The binder, a nanobody, covered a mostly helical surface of an HPt domain-containing protein from Bdellovibrionales. This surface combined the target's N-terminal stretch with a later helical segment, and mixed hydrophobic side chains with glycines, an asparagine and several charged residues.

Target sequence: MSIDKEIVEDFVSESKTLIEELIDLLESIEGDFSRVHELADYGNNVDRIMGGAKNLALMADGDHALHMISDYAALCKAVGYKASQIKNNEGFFDVCVALLLDATETLEVLLQHIHDPAAKLRQTIPEAFIERLRWVSQQFSDEYSMSVGTGQTESKKMAQSEIDDLLKKLGL

Starting binder sequence: QLQLVESGGGLVQAGGSLRLSCTASGSSSYMGWFRQGPGKEREFVAVINVSTGKTYYVDSVKGRFTISRDNAKNTLYLQMNSLKSEDTAVYYCAAFDLFAADSLYWGKGTRVTVSS

Predicted complex (target, then binder):
Amino acid sequence: MSIDKEIVEDFVSESKTLIEELIDLLESIEGDFSRVHELADYGNNVDRIMGGAKNLALMADGDHALHMISDYAALCKAVGYKASQIKNNEGFFDVCVALLLDATETLEVLLQHIHDPAAKLRQTIPEAFIERLRWVSQQFSDEYSMSVGTGQTESKKMAQSEIDDLLKKLGL
Amino acid sequence: QLQLVESGGGLVQAGGSLRLSCTASGSSSYMGWFRQGPGKEREFVAVINVSTGKTYYVDSVKGRFTISRDNAKNTLYLQMNSLKSEDTAVYYCAAFDLFAADSLYWGKGTRVTVSS
């Protein structure tokens, strides 16, 4: 049983506007570490696409593209929130902004394929992007791993686990 | 915090009709009905866009069920006609905004039993 194409196409159309705003935000802060905290705004805005896909997926079959798009947007959200917490590392901030720009453009491509099966959408995610994402994820973990005999902060540890879990759900 | 209260469930003979109601304490851009049959996952039944009035149905209920809303009373309805034994389920009212991840709310459900 399939979800009505019109509500899905309405979601795609409105999501394109949100994507333009996300790209504009990232471009406006690119190279400007003093605005690193605005990556939380990126996270808050991409959360809207994640939530829309998640809510519409309630009305869709388990192999619908909406499920993957929801998980992928959740990944973008997690990276954005985590990157907003970078301290005294302008180089890593620059890497994260570049990654999020590519990730947001990839999200737009996934939305263009929303009527394709989820397995086909997975093929549109470049392997090079996945490797960059894994590297960034490791840097977040390494930044906090120097604590001896104590746990990492709850928010840092939770965000790292969330990224790893989302990569697994996406087959990455 | 949005609260949703369903009513109108009960026991009905196959071929019969029931009307479910859901009263909401606030507003959302989408409202709908989902159901969970014995031993099954919760499934989509019908959704309405509150502002446009456009409705969406799962194929198995098209032509038999009608979703509607009374905006003045903030009440959602599901008219269920030509009921079948496979319609036996707990029916849940749901409300959500399309672009807000934390906007999904569920009622406690109302039981519908269709006897043959």
């Amino acid at each position: 049983m399939s979800i009505d194409k019109e509500i899905v196409e309405d979601f795609v159309s409105e999501s394109k506007t949100l994507i333009e705003e996300l790209i504009d935000l990232l471009e406006s802060i690119e190279g400007d570490f003093s605005r690193v905290h605005e990556l939380a705004d990126y996270g808050n805005n991409v959360d809207r696409i994640m939530g829309g896909a998640k809510n519409l997926a309630l009305m869709a079959d388990g192999d619908h593209a909406l499920h993957m798009i929801s998980d992928y947007a959740a990944l973008c959200k997690a990276v954005g929130y985590k990157a907003s917490q970078i301290k005294n590392n302008e180089g890593f901030f620059d890497v994260c902004v570049a990654l999020l720009l590519d990730a947001t453009e990839t999200l737009e491509v996934l939305l263009q394929h929303i009527h394709d099966p989820a397995a086909k959408l997975r093929q549109t995610i470049p392997e090079a992007f996945i490797e960059r994402l894994r590297w960034v994820s490791q840097q977040f973990s390494d930044e906090y791993s120097m604590s001896v005999g104590t746990g990492q902060t709850e928010s840092k540890k939770m965000a790292q686990s969330e990224i790893d879990d989302l990569l697994k759900k996406l087959g990455l | 915090q949005l609260q949703l209260v369903e009513s109108g469930g009960g026991l009905v003979q196959a071929g019969g009709s029931l009307r479910l109601s859901c009263t909401a304490s606030g507003s959302s851009s989408y409202m709908g009905w989902f159901r969970q049959g014995p031993g099954k996952e919760r499934e989509f039944v019908a959704v309405i866009n509150v502002s446009t009035g456009k409705t969406y149905y799962v194929d198995s209920v098209k032509g038999r069920f009608t979703i509607s809303r009374d905006n003045a009373k903030n009440t959602l309805y599901l008219q269920m006609n030509s009921l079948k034994s496979e319609d036996t389920a707990v029916y849940y009212c749901a409300a959500f905004d399309l672009f807000a991840a934390d906007s999904l709310y569920w009622g406690k459900g109302t039981r519908v039993t269709v006897s043959s």

All structures and outcomes here were computed rather than measured, with each change judged by how a predictive model rated the interface. Replacements always refer to the binder.

## Mutant 1: F96Y and F99G

In the starting binder, Phe96 rested on target Asn55, while Phe99 lay against target Phe11, Glu14, Leu18 and Arg48. With F96Y and F99G, the mutant ranked far lower than the start. It could not be placed reliably on the target. Losing the ring at 99 probably emptied a hydrophobic site, although the hydroxyl added at 96 may also have mattered.

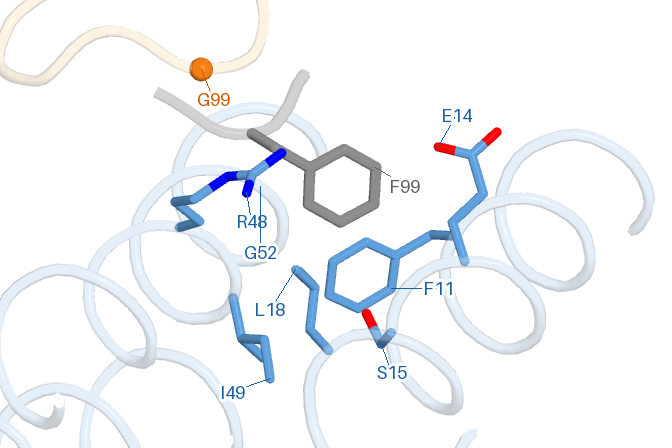
F99G laid onto the earlier pose near target Phe11, Glu14, Leu18 and Arg48, with the old side chain gray, the new one orange and target residues blue. Only one of the repeated predictions is pictured each time, with dashes for its possible hydrogen bonds; some don't hold up in repeat predictions, and the text doesn't count them.

## Mutant 2: F99Y and A100G

F99Y added a hydroxyl to that same ring, and A100G trimmed an alanine that grazed target Asn55. The ranking was essentially unchanged, so neither replacement was kept. Tyr99 packed only against target Glu14, and Gly100 brushed target Arg48 and Gly51. Binder Leu98 lost its backbone hydrogen bond to target Gly52, while binder Tyr56 reached target Met59, so gains and losses may have cancelled.

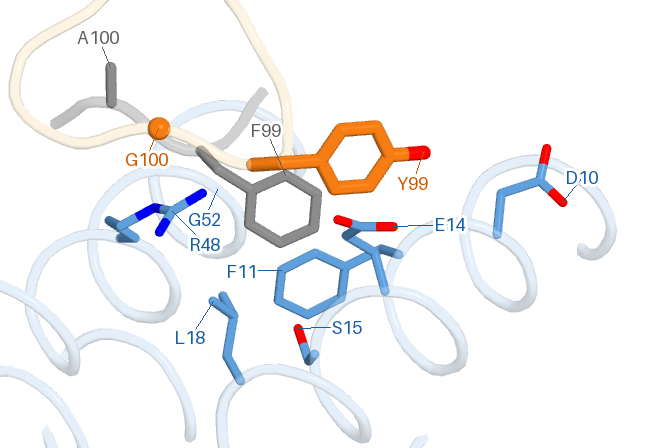
F99Y and A100G beside target Phe11, Glu14 and Arg48.

## Mutant 3: L98H

Binder Leu98 touched target Leu56 and made the backbone bond to target Gly52. L98H ranked lower than the start. No dependable pose emerged, but a polar imidazole plausibly suited this hydrophobic spot less well.

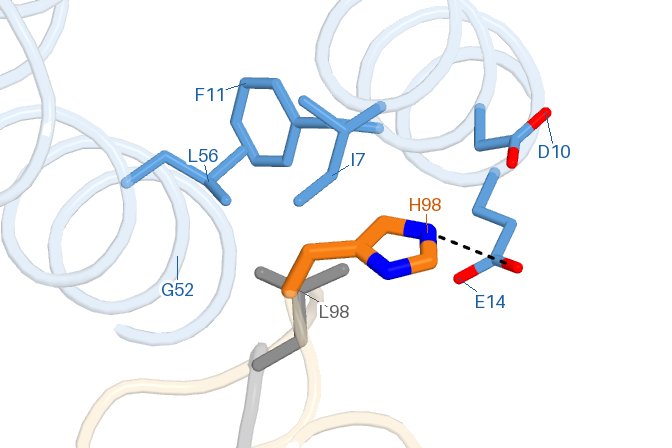
L98H near target Ile7, Phe11, Gly52 and Leu56.

## Mutant 4: D97E, L98P and A100G

D97E lengthened a residue whose backbone hydrogen-bonded to target Asn55, L98P replaced the leucine on target Leu56, and A100G shortened the alanine near Asn55. This mutant ranked higher and became the running best.

Glu97 kept the backbone bond, and Pro98 still touched target Leu56, though the bond to target Gly52 was gone. Gly100 made a new backbone-to-backbone hydrogen bond with target Arg48. Binder Phe96 also gained target Met59, and binder Trp106 reached target Leu58. Rigid proline and flexible glycine may have let the loop settle more favorably, but no single replacement could be credited.

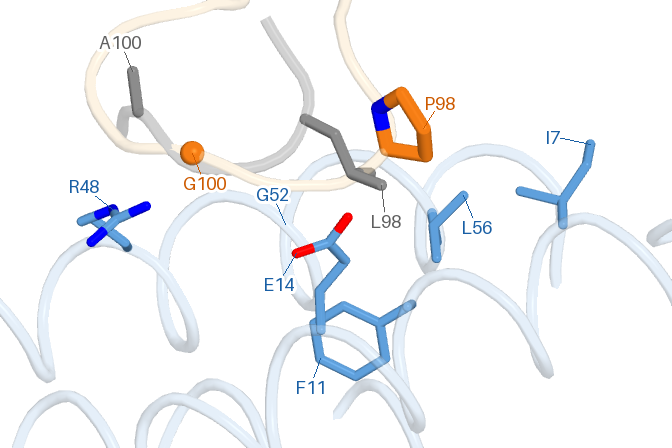
L98P and A100G with target Arg48, Gly52 and Leu56.

## Mutant 5: Y30L and F99G

In the new running best, binder Tyr30 leaned on target Ile7, and binder Phe99 sat among target Phe11, Glu14, Ser15, Arg48 and Ile49. Combining Y30L with F99G sent the ranking far lower. The complex was too uncertain to interpret, though glycine could hardly have supplied the packing of a phenyl ring.

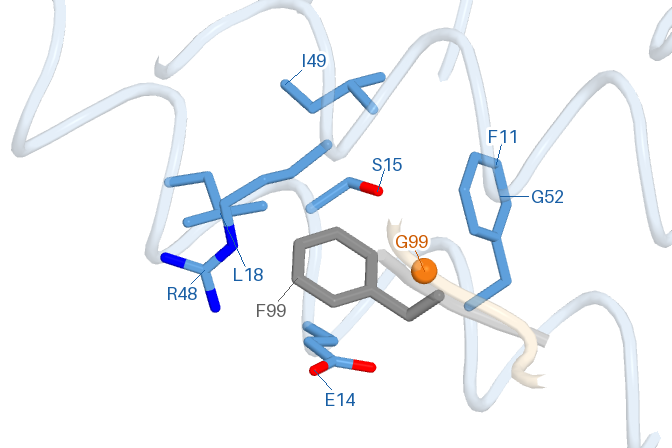
F99G amid target Phe11, Glu14, Ser15, Arg48 and Ile49.

## Mutant 6: Y30L

Y30L was next made alone, again replacing the tyrosine on target Ile7. It ranked higher and was carried forward. Leu30 kept that contact, and binder Tyr56 gained target Met59. A smaller aliphatic side chain may have fitted the isoleucine more comfortably. This result also singled out F99G as the damaging replacement in mutant 5.

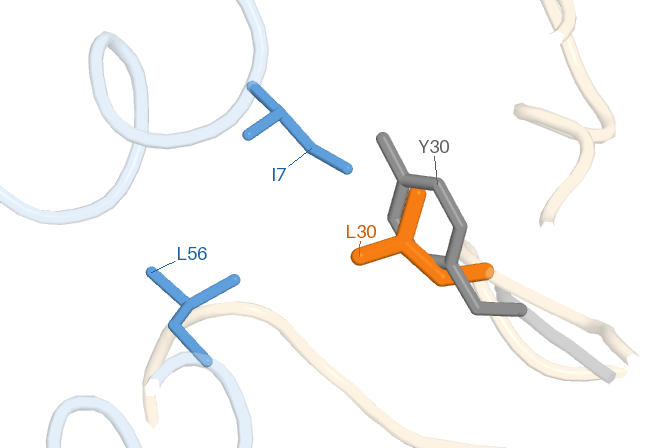
Y30L beside target Ile7 and Leu56.

## Mutant 7: Y56H, F96Q and E97N

Y56H altered the tyrosine spanning target Asp4, Ile7 and Met59, F96Q removed the ring on target Asn55 and Met59, and E97N changed a residue bonded to Asn55 through its backbone. Together they ranked far lower than the running best. There was no trustworthy pose, but making two aromatic contacts smaller and more polar was a plausible cause.

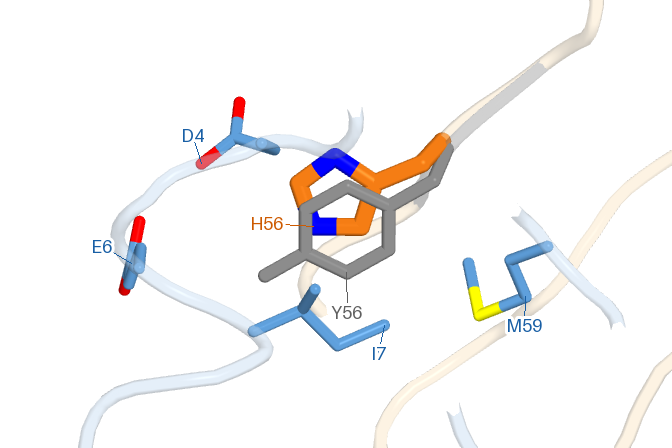
Y56H laid onto the earlier pose, with target Asp4, Ile7 and Met59.

## Mutant 8: P98G and A101H

Binder Pro98 lay against target Leu56, and binder Ala101 against target Asp47. The mutant carrying P98G and A101H ranked far lower, and its position on the target was unresolved. Glycine may have loosened the loop and removed packing, or histidine may have been too bulky.

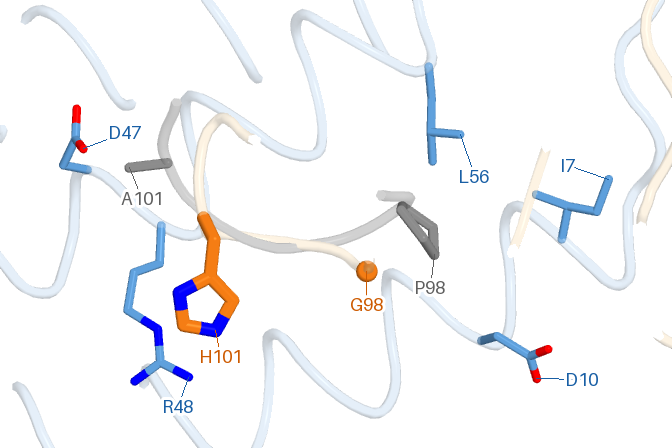
P98G and A101H near target Asp47, Arg48 and Leu56.

## Mutant 9: D102S and L104Q

D102S replaced an aspartate close to target Asp47, and L104Q replaced a leucine resting on target Leu58. The pair ranked higher, giving a new running best.

Ser102 only skimmed target Met50, Gly51 and Asn55. Gln104 stayed on Leu58 and added a hydrogen bond to Asn55, as did the backbone of binder Ala101. Binder Lys54 gained a salt bridge to target Asp4, and binder Phe96 reached Leu58. In exchange, binder Phe99 left target Arg48, Ala101 left target Asp47, and binder Ser103 lost its hydrogen bond to Asn55.

Serine probably relieved repulsion between the two carboxylates, while glutamine offered both methylenes for packing and an amide for bonding. Their contributions were not separated.

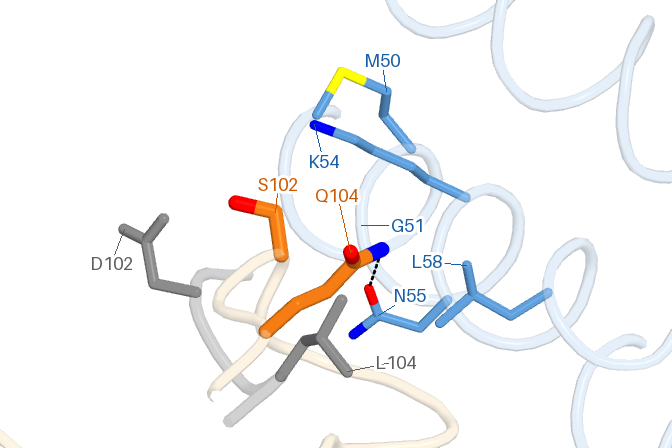
D102S and L104Q with target Met50, Gly51, Asn55 and Leu58.

## Mutant 10: K54F, Y56F and S103R

K54F removed the lysine paired with target Asp4 and Glu6. Y56F took the hydroxyl from the ring on target Asp4, Ile7 and Met59, and S103R enlarged a serine at the edge of target Asn55. The result ranked far lower and gave no reliable pose. Phenylalanine cannot form salt bridges, which offered one explanation, though the other replacements may have contributed.

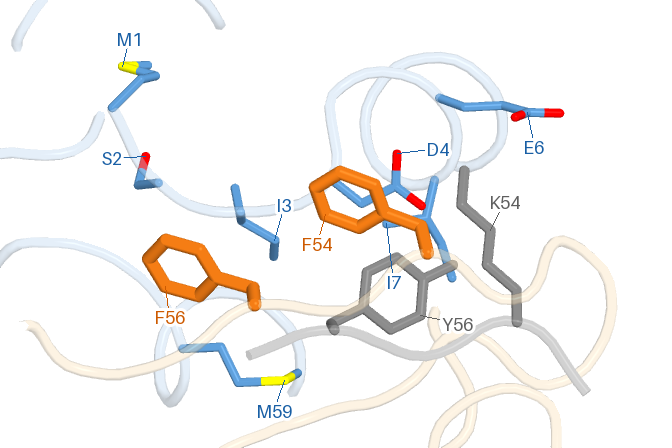
K54F and Y56F near target Asp4, Glu6, Ile7 and Met59.

## Mutant 11: P98L and A101S

P98L restored leucine where proline touched target Leu56, and A101S added a hydroxyl to a residue whose backbone bonded to target Asn55. This mutant ranked lower than the running best.

Leu98 contacted target Ile7, Phe11 and Leu56, Ser101 kept the backbone bond, and binder Phe99 regained target Arg48. Binder Lys54, however, lost its salt bridge to target Asp4. These mixed changes did not clearly explain the drop, and the extra packing brought no net benefit.

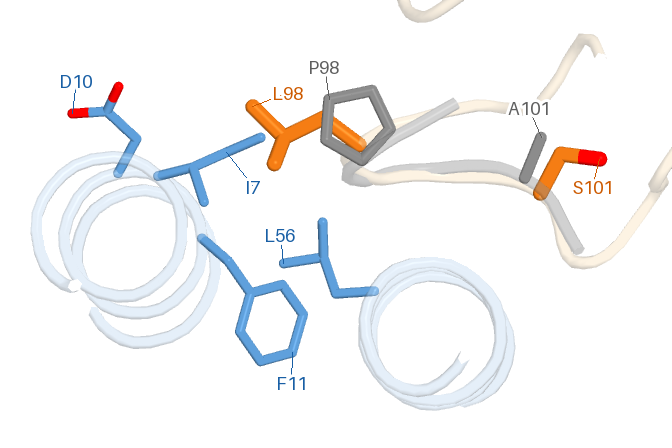
P98L and A101S with target Ile7, Phe11 and Leu56.

## Mutant 12: Q104Y

Binder Gln104 hydrogen-bonded to target Asn55 while lying against target Leu58. Q104Y alone ranked far lower, leaving no credible model of the contacts. Since both leucine and glutamine had been accommodated here, the bulk of the rigid ring seemed a likelier cause than loss of the amide alone.

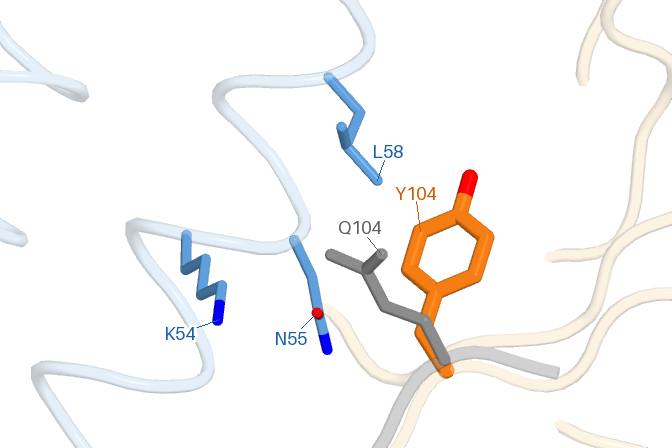
Q104Y beside target Lys54, Asn55 and Leu58.

## Mutant 13: F96L and S102Q

F96L replaced the ring covering target Asn55, Leu58 and Met59, and S102Q extended the serine near target Met50, Gly51 and Asn55. The ranking came out far lower.

Leu96 held Asn55 and Leu58 but missed Met59, and Gln102 just reached target Asp47. Binder Tyr56 also lost Met59, and binder Phe99 lost target Ser15 and Ile49. Either replacement might have shifted the binder enough to loosen packing elsewhere.

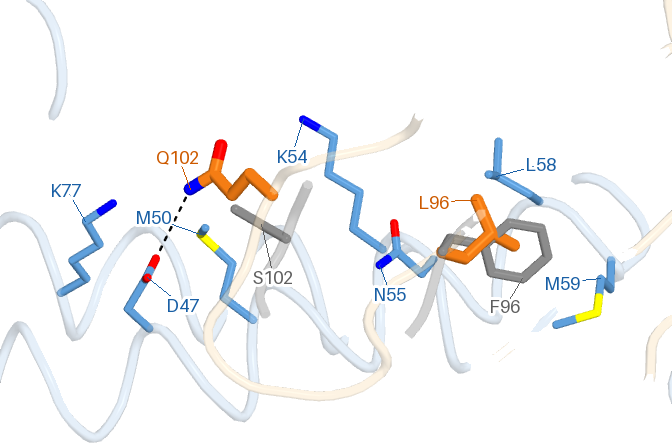
F96L and S102Q with target Asp47, Asn55, Leu58 and Met59.

## Mutant 14: F96Y, F99G and S102T

F96Y changed the ring on target Asn55, Leu58 and Met59, and F99G removed the one on target Phe11, Glu14, Ser15, Leu18 and Ile49. S102T added a methyl near target Gly51. The combination ranked far lower, with no convincing placement. F99G could have sufficed, so little was learned about the other two.

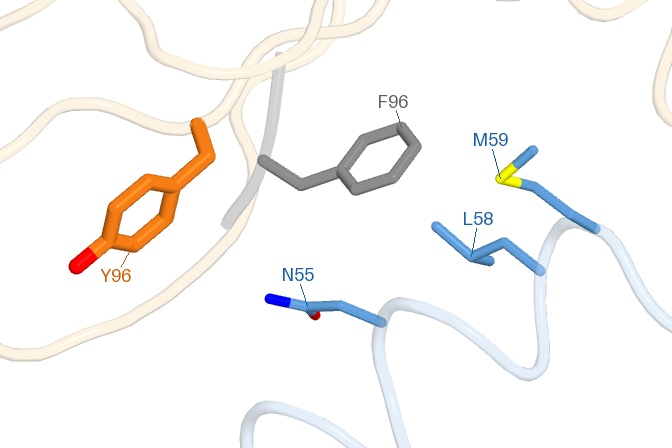
F96Y laid onto the earlier pose, with target Asn55, Leu58 and Met59.

## Mutant 15: K54G and F96T

Binder Lys54 paired with target Asp4 and Glu6, while binder Phe96 covered target Asn55, Leu58 and Met59. With K54G and F96T, the design ranked far lower. Its pose was uncertain, and lost charge pairing, reduced hydrophobic coverage or both could have been responsible.

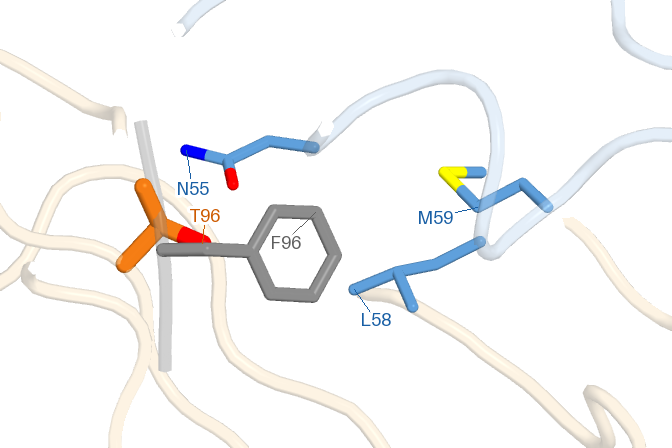
F96T laid onto the earlier pose beside target Asn55, Leu58 and Met59.

## Mutant 16: F99G and Q104L

F99G again removed the ring beside target Phe11 and Ile49, and Q104L reverted the glutamine on target Asn55 and Leu58. This pair also ranked far lower and could not be positioned with confidence. Leucine had occupied 104 in earlier running bests, making F99G the stronger suspect.

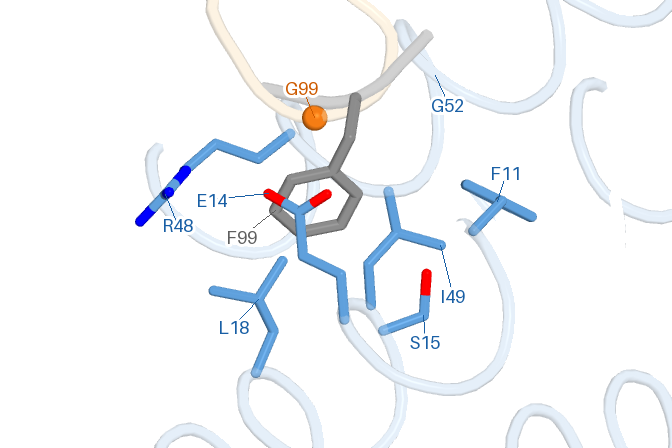
F99G near target Phe11, Glu14, Leu18 and Ile49.

## Mutant 17: F96Q and Q104W

F96Q and Q104W replaced two residues that shared target Asn55 and Leu58, with Phe96 also touching target Met59. The mutant ranked far lower than the running best, and no contacts could be assigned reliably. Tryptophan may have crowded position 104, as suspected for tyrosine, while glutamine at 96 offered less hydrophobic surface.

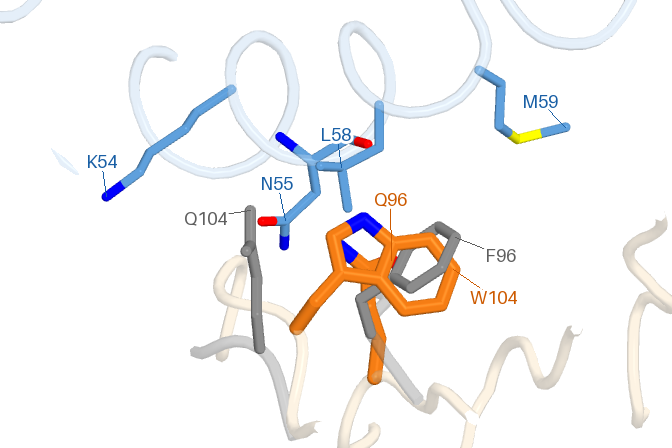
F96Q and Q104W laid onto the earlier pose, with target Asn55, Leu58 and Met59.

## The final design and what the predictions favor

Mutant 9 was the best overall and ranked far higher than the start. It carried Y30L, D97E, L98P, A100G, D102S and L104Q.

Final binder sequence: QLQLVESGGGLVQAGGSLRLSCTASGSSSLMGWFRQGPGKEREFVAVINVSTGKTYYVDSVKGRFTISRDNAKNTLYLQMNSLKSEDTAVYYCAAFEPFGASSQYWGKGTRVTVSS

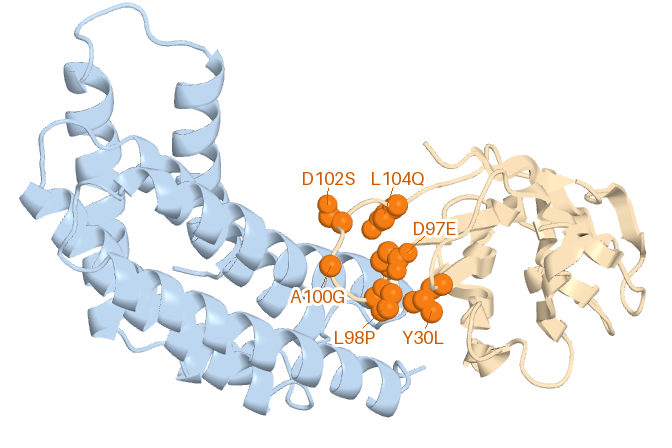
The whole final complex, with the target pale blue, the binder pale orange and side chains that differ from the start as orange spheres.

The predictions favor phenylalanine at binder position 99, against target Phe11, Leu18 and Ile49. Tyrosine was tolerated there alongside A100G, but glycine never was. They also favor Phe96 over target Asn55, Leu58 and Met59, although it was never replaced alone. Binder Phe34, Phe44, Val47, Tyr56 and Trp106 completed the modelled cover of Leu58 and Met59, while binder Leu30 suited target Ile7.

Within the binder's loop, the preferred combination is nonpolar Pro98 on target Leu56, Gly100 bonded to the backbone of target Arg48, and a small neutral residue at 102. The favored polar contacts link target Asn55 to binder Gln104 and the backbone at 97 and 101, and target Asp4 and Glu6 to binder Lys54.

For predicted binding, the clearest things to avoid are glycine at 99, histidine at 98 and a bulky aromatic at 104. The combined replacements also argue, less directly, against a smaller or polar residue at 96, a negative charge at 102, and losing the positive charge at binder position 54.